# Mutating a minibinder against a Dyella DUF1330 protein

A tyrosine on a β-strand marks this site on the DUF1330 domain-containing protein from Dyella, where strands lie beside a helical stretch rich in small residues. An 82-residue minibinder meets the site with its first and third helices.

Target sequence: MTDDAERKRMKAFVIAERLKEWDTSVFATYGPLAAASIAKFGGRYLALSTAIVSLEGPSPPLAIGVIEFPSVEQARNWYASNEYQDAALIRRSGAENRFILVAEDAAAHLVPQLAQVDDE

Starting binder: MKKFYIKGKSPLEAENIAWALAFVVQDFARKKGLKADFEALEFDGDSGYIIYFEDLLDELLEDGEEEELEELLEEALEVFAR

The two are predicted to dock like this:
């Protein structure tokens, strides 16, 4: 039995947005620590940039990061971890971020339950 | 041209750290109105990358700015080496 439920649950995404900045030099310290903490929970950057173009809507953030995790649980465990939160204290001394997590795919209720297949 | 070696405990960690350092360079260039350009190379060793900031060195470097960026990147690598 392949783990089709794992494939259909798809990876989770954390969107990090820099809303305000006053000392970006702290990112020289924060960056590697955050990067290591992300890797510890299986996460990887898909985007991390200050080169942002508004296509529609209000002003964009000053910077944006997109982080892929193997699951919502891993993303939550990462954010709550001592390793990340220790790094975050450093970041908060120089910038204010918003973090949001895609917790459920819109199509999640359209995927057949694979455990019910096993009941046949 | 400045050359920085990134070694992680895994390929994933090294890749993430390379993203973080590239972002530090981009942020530094942005605040000076410049575009950062760099090359990252993955080599066969354990989770290593080499980052070059050739165009930034040519266009950004005025009195003290090269040293400022170098100090930021060295600080970042010291944290990584912990």
């Amino acid at each position: 039995m392949t783990d089709d439920a794992e494939r259909k649950r798809m990876k989770a995404f954390v969107i990090a947005e820099r809303l305000k900045e006053w000392d970006t030099s702290v990112f020289a310290t924060y960056g590697p620590l955050a990067a290591a903490s992300i890797a510890k929970f299986g996460g990887r950057y898909l985007a991390l940039s200050t080169a942002i173009v508004s296509l529609e809507g209000p002003s964009p953030p000053l910077a944006i990061g997109v982080i892929e995790f193997p699951s919502v649980e891993q993303a939550r465990n990462w954010y709550a971890s001592n390793e990340y939160q220790d790094a975050a204290l450093i970041r908060r001394s120089g910038a204010e971020n918003r973090f949001i997590l895609v917790a459920e795919d819109a199509a999640a209720h359209l995927v057949p339950q694979l455990a019910q297949v096993d009941d046949e | 041209m400045k050359k920085f070696y990134i070694k992680g405990k895994s390929p994933l960690e090294a890749e993430n750290i390379a993203w973080a350092l590239a972002f530090v360079v981009q942020d530094f260039a942005r605040k000076k109105g410049l575009k950062a350009d760099f090359e990252a190379l993955e080599f066969d060793g354990d989770s290593g990358y080499i980052i070059y900031f050739e165009d930034l060195l040519d266009e950004l470097l005025e009195d003290g700015e090269e040293e400022e960026l170098e100090e930021l990147l060295e600080e970042a690598l010291e944290v990584f080496a912990r």

All structures and binding effects here are computed, and none has been checked by experiment. Each variant is made from the reference, the best design so far, and mutations are always in the binder.

## 1. L12Y and F23L

In helix 1, L12 rests on target A39, G42, G43 and R44, while F23 sits among target R18, F27, L48, S49, T50 and A63. Predicted binding is about the same with both mutations, and the starting design remains the reference. Y12 keeps target G42 and R44, and L23 keeps only target L48 and S49. The contacts do not explain why these losses are tolerated.

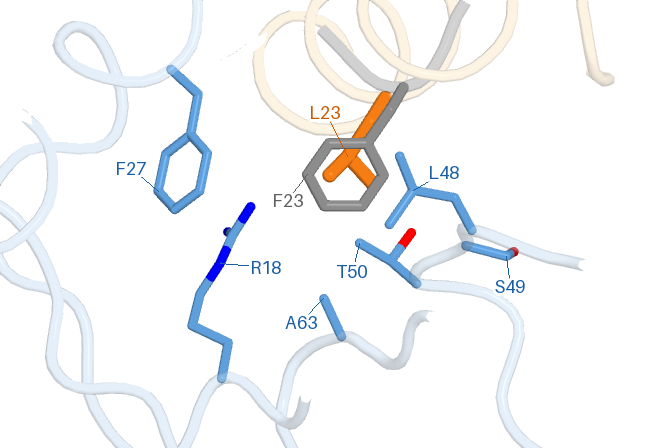
F23L among target R18, F27, L48, S49, T50 and A63, with the old side chain gray, the new one orange and target residues blue. In every panel, a dashed line is a polar contact in that particular model; some don't hold up in repeat predictions, and the text doesn't count them.

## 2. W19Y

W19, in helix 1, lies along target strand residues Y45, L46, A47 and L48. Computed binding hardly moves, so the reference stands. Tyrosine retains all but target L48, suggesting that a smaller aromatic ring suffices.

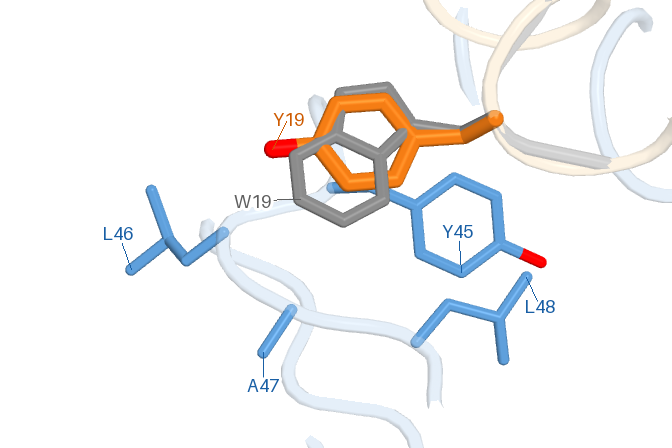
W19Y beside target Y45, L46, A47 and L48.

## 3. A20T and D27S

On helix 1, A20 touches target G31. D27 forms a salt bridge with target R18, touches target T24 and T50, and lies near the like charge of target E21. The variant is predicted to bind worse and is dropped.

T20 adds target Y45, but S27 only grazes target T50, and binder R30 loses its salt bridge to target E21. The lost charge pairs are a plausible cause, though neither mutation is isolated.

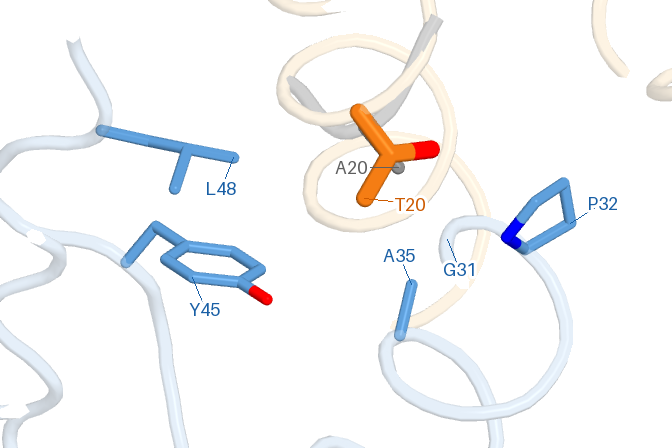
A20T with target G31, P32, A35, Y45 and L48.

## 4. D27H

D27, the partner of target R18, now changes alone. The modelled interaction gets weaker, and aspartate stays. Histidine hydrogen-bonds to target E21 and touches target T24, F27 and T50, but the salt bridge is gone, and binder F23 and V24 lose target F27. The ring probably disturbs its neighbours without replacing the missing charge.

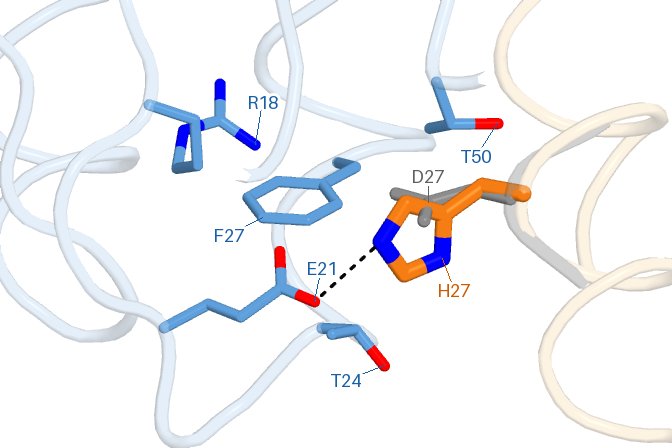
D27H near target R18, E21, T24, F27 and T50.

## 5. W19F

Phenylalanine replaces the tryptophan covering target Y45 through L48. Predicted affinity is essentially unchanged, and the mutation is not kept. F19 touches target Y45, A47 and L48, again implying that the large indole is dispensable.

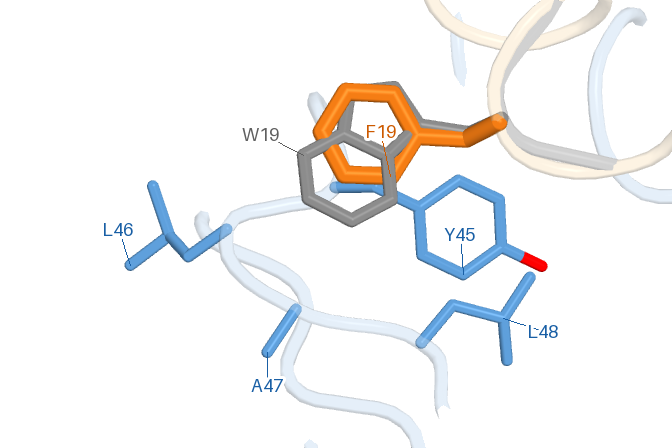
W19F alongside target Y45, L46, A47 and L48.

## 6. W19F and A20M

W19 covers the target strand, while neighbouring A20 reaches only target G31. Computed binding goes up, and this variant becomes the reference.

M20 spans target F27, G31, Y45 and L48, while F19 retains only target Y45. Glycine has no side chain, so target G31 plausibly leaves room for flexible methionine to pack between helix and strand. Since W19F alone makes little difference, A20M is the likely source of the gain, though it may depend on the smaller ring beside it.

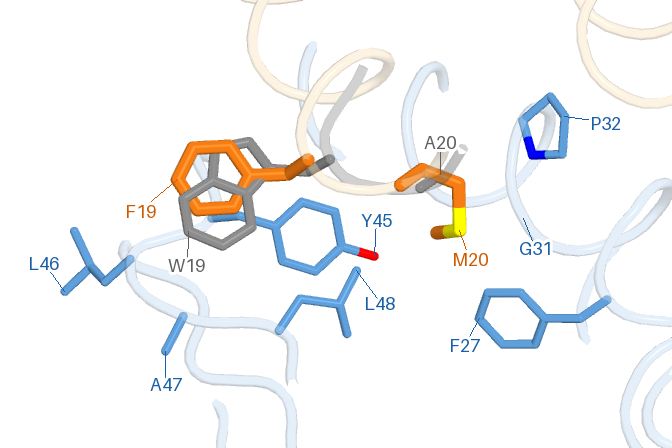
A20M and W19F with target F27, G31, P32 and Y45 through L48.

## 7. D27Q

In the new reference, D27 still pairs with target R18 and touches target T50. Predicted binding is weaker with glutamine, which is discarded. Q27 keeps target T50, but both the bridge to target R18 and the one between binder R30 and target E21 disappear. A neutral amide apparently cannot sustain this charge network.

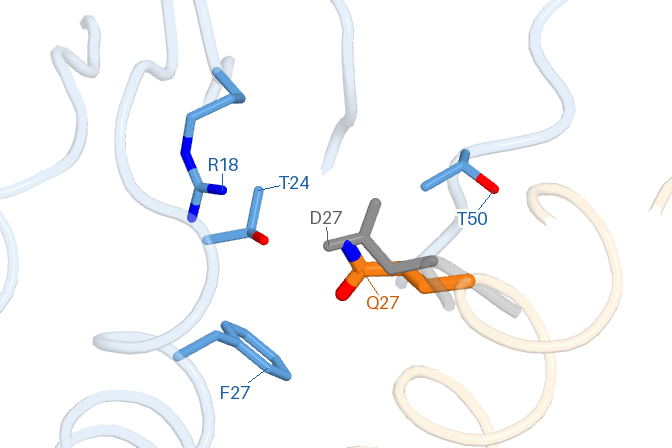
D27Q near target R18, T24, F27 and T50.

## 8. K31V

K31, in helix 1, hydrogen-bonds to target T24. The modelled interaction holds steady, leaving the reference in place. Valine cannot make that bond and only brushes the threonine, so the bond probably contributes little.

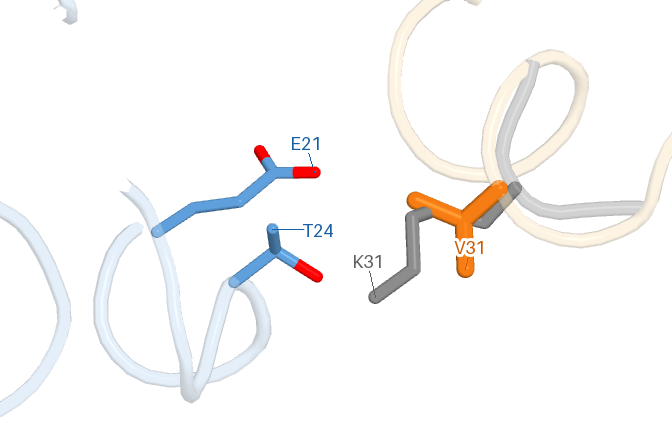
K31V beside target E21 and T24.

## 9. M20W and D27E

M20 lies against target F27, G31, Y45 and L48, and D27 contacts target R18 and T50. Together the mutations are expected to reduce affinity, and neither is kept.

W20 adds target Y30 and A35 and a hydrogen bond to target Y45. E27 preserves the salt bridge but loses target T50, and binder F23 loses target F27. Either tryptophan's bulk or glutamate's extra length could be responsible.

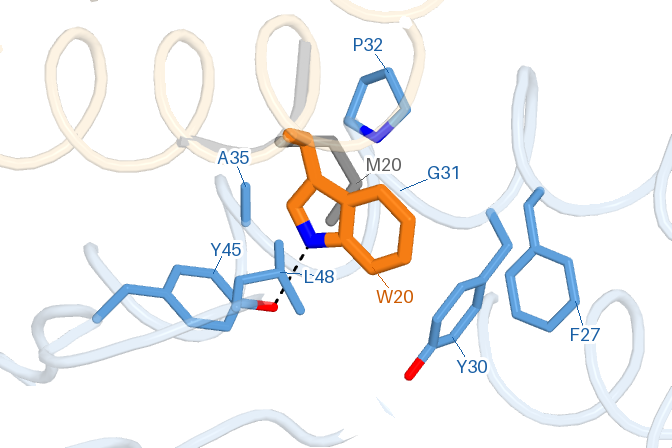
M20W among target F27, Y30, G31, A35, Y45 and L48.

## 10. V79Y

V79, in helix 3, nestles against target helix residues T29, P32 and L33. Computed binding goes down, so valine stays. Y79 touches only target T29, and binder I17 loses target P32. The long aromatic side chain seems to fit this patch less well than compact valine.

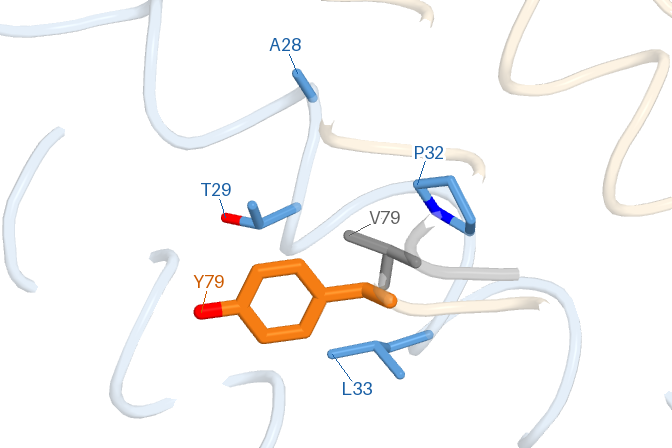
V79Y against target A28, T29, P32 and L33.

## 11. K32N and E75R

K32, in helix 1, has no lasting target contact. E75, in helix 3, touches target A28 and hydrogen-bonds to target T29. The variant is predicted to bind about as well as the reference and is set aside. N32 also makes no lasting contact, while R75 keeps target A28 without the hydrogen bond, which may therefore matter little.

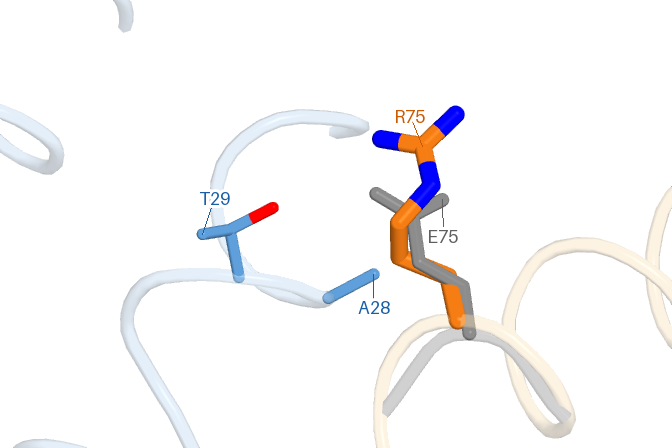
E75R beside target A28 and T29.

## 12. V24L and E75R

V24, in helix 1, only skims target F27, while E75 contacts target A28 and T29. Computed binding stays level, and the reference is retained. L24 sits more fully against target F27, and R75 again lacks the hydrogen bond. The effects could each be small, or they could cancel.

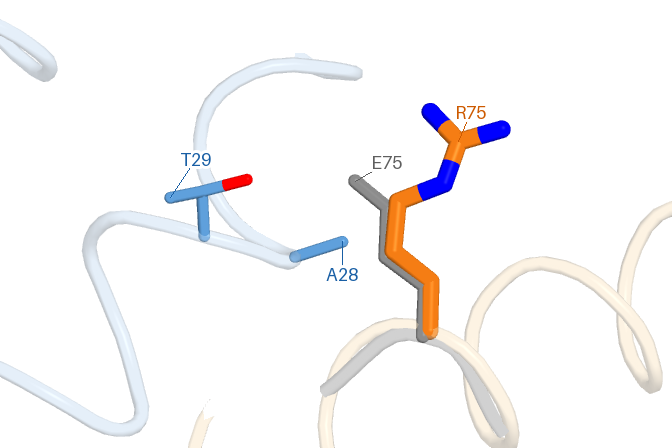
E75R with target A28 and T29.

## 13. A76F

A76, in helix 3, touches target A28 and P32. Predicted binding is stronger, and A76F joins W19F and A20M in the reference. F76 has the same partners, so their identity does not explain the gain. The ring may bury more of their nonpolar surface, as aromatic rings often do against proline.

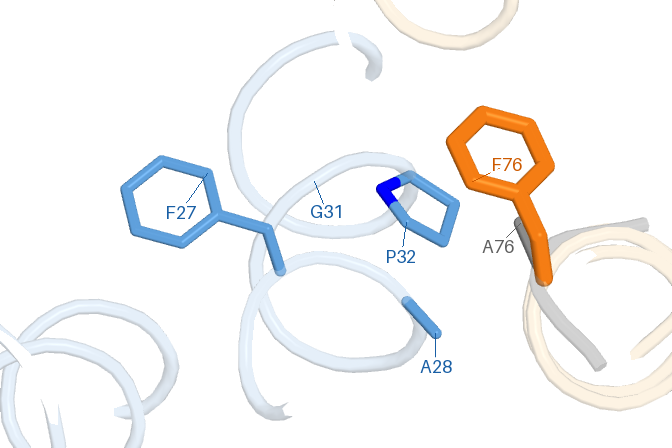
A76F near target F27, A28, G31 and P32.

## 14. M20W and A36I

M20 now touches target G31 and L48, while binder A36 lies in a loop without persistent target contact. The modelled interaction gets weaker, and the variant is dropped.

W20 adds target Y30, A35 and Y45, hydrogen-bonding to the last, and I36 gains nothing lasting. Binder F23 and V24 lose target F27, and binder L72 loses target A28. Both W20 variants thus disrupt nearby packing, which suggests crowding, although M20W is never tested alone.

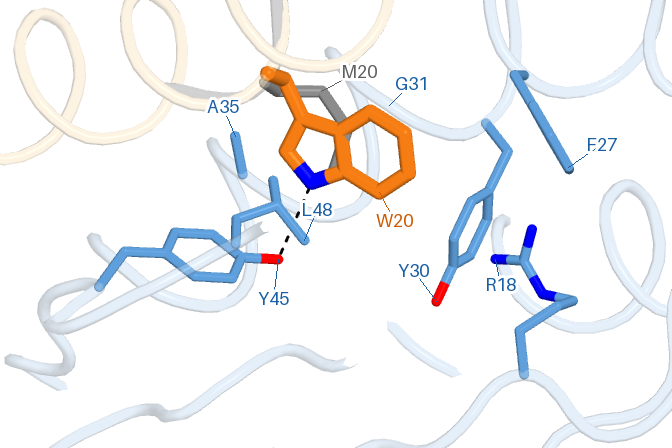
M20W with target F27, Y30, G31, A35, Y45 and L48.

## 15. V24L

V24 rests on target F27 in this reference. Leucine leaves predicted affinity much as it was and is not adopted. L24 additionally reaches target A28, and binder M20 regains target Y45, but this extra packing appears to add little.

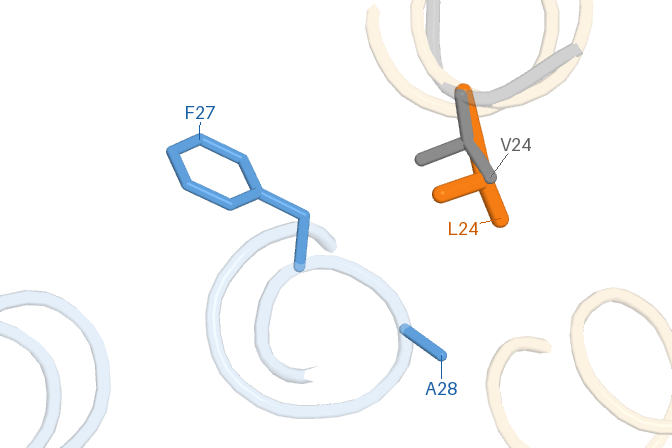
V24L beside target F27 and A28.

## 16. E75R

E75, touching target A28 and hydrogen-bonded to target T29, now changes alone. No clear shift in computed binding follows, so glutamate stays. R75 keeps only target A28, supporting the inference that neither the bond nor the negative charge is essential.

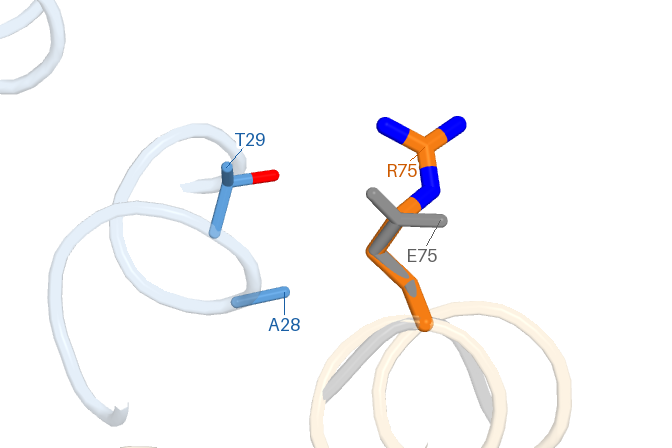
E75R next to target A28 and T29.

## 17. L12E and V24I

L12 covers target A39, G42, G43 and R44, and V24 touches target F27. Predicted binding is similar, and the reference is unchanged. E12 merely grazes target A39, while I24 keeps target F27. Binder E15 loses its salt bridge to target R44, and binder L72 and F76 lose target A28. A regained hydrogen bond from binder N16 to the backbone of target A35 may compensate, but the contacts give no clear explanation.

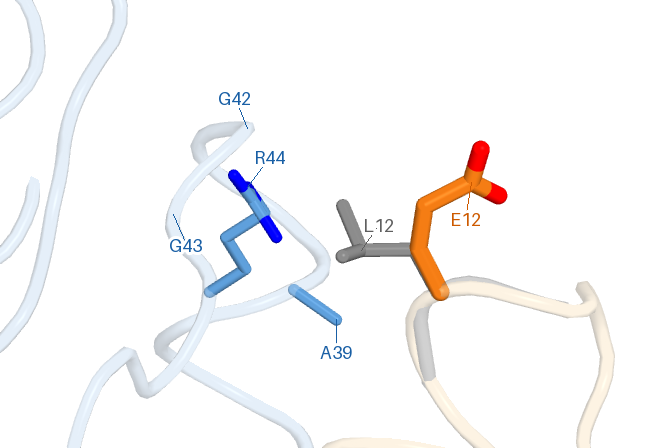
L12E near target A39, G42, G43 and R44.

## The resulting design and its interface

The best design overall carries W19F, A20M and A76F and is predicted to bind better than the start, with a confidently modelled interface.

Final binder: MKKFYIKGKSPLEAENIAFMLAFVVQDFARKKGLKADFEALEFDGDSGYIIYFEDLLDELLEDGEEEELEELLEEFLEVFAR

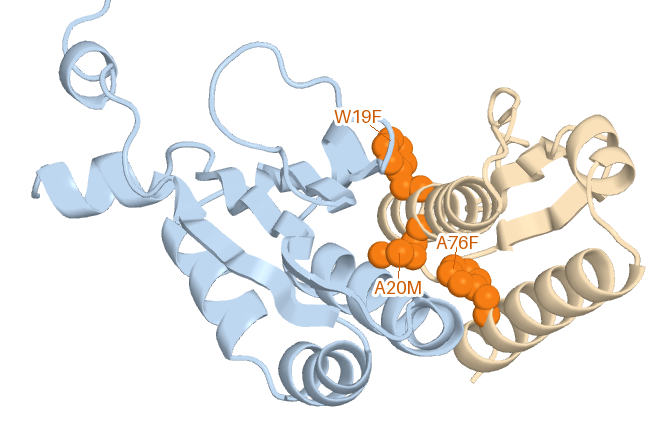
The whole final complex, with the target pale blue, the binder pale orange and side chains that differ from the start as orange spheres.

The predictions favor nonpolar side chains sized to the surface around target G31 and P32: flexible methionine at binder position 20, phenylalanine at 76 and compact valine at 79. At binder position 27 they favor aspartate, paired with target R18 beside the bridge from binder R30 to target E21. Binder N16 and Q26 supply hydrogen bonds to the target backbone, though their importance is untested.

Elsewhere on the binder, the models accept any of the aromatic rings tried at 19 and aliphatic residues at 24, and they tolerate the changes made at 12, 23, 31 and 75. They argue against removing the negative charge at 27, placing tyrosine at 79 and, less certainly, placing tryptophan at 20, where added contacts come with lost packing nearby.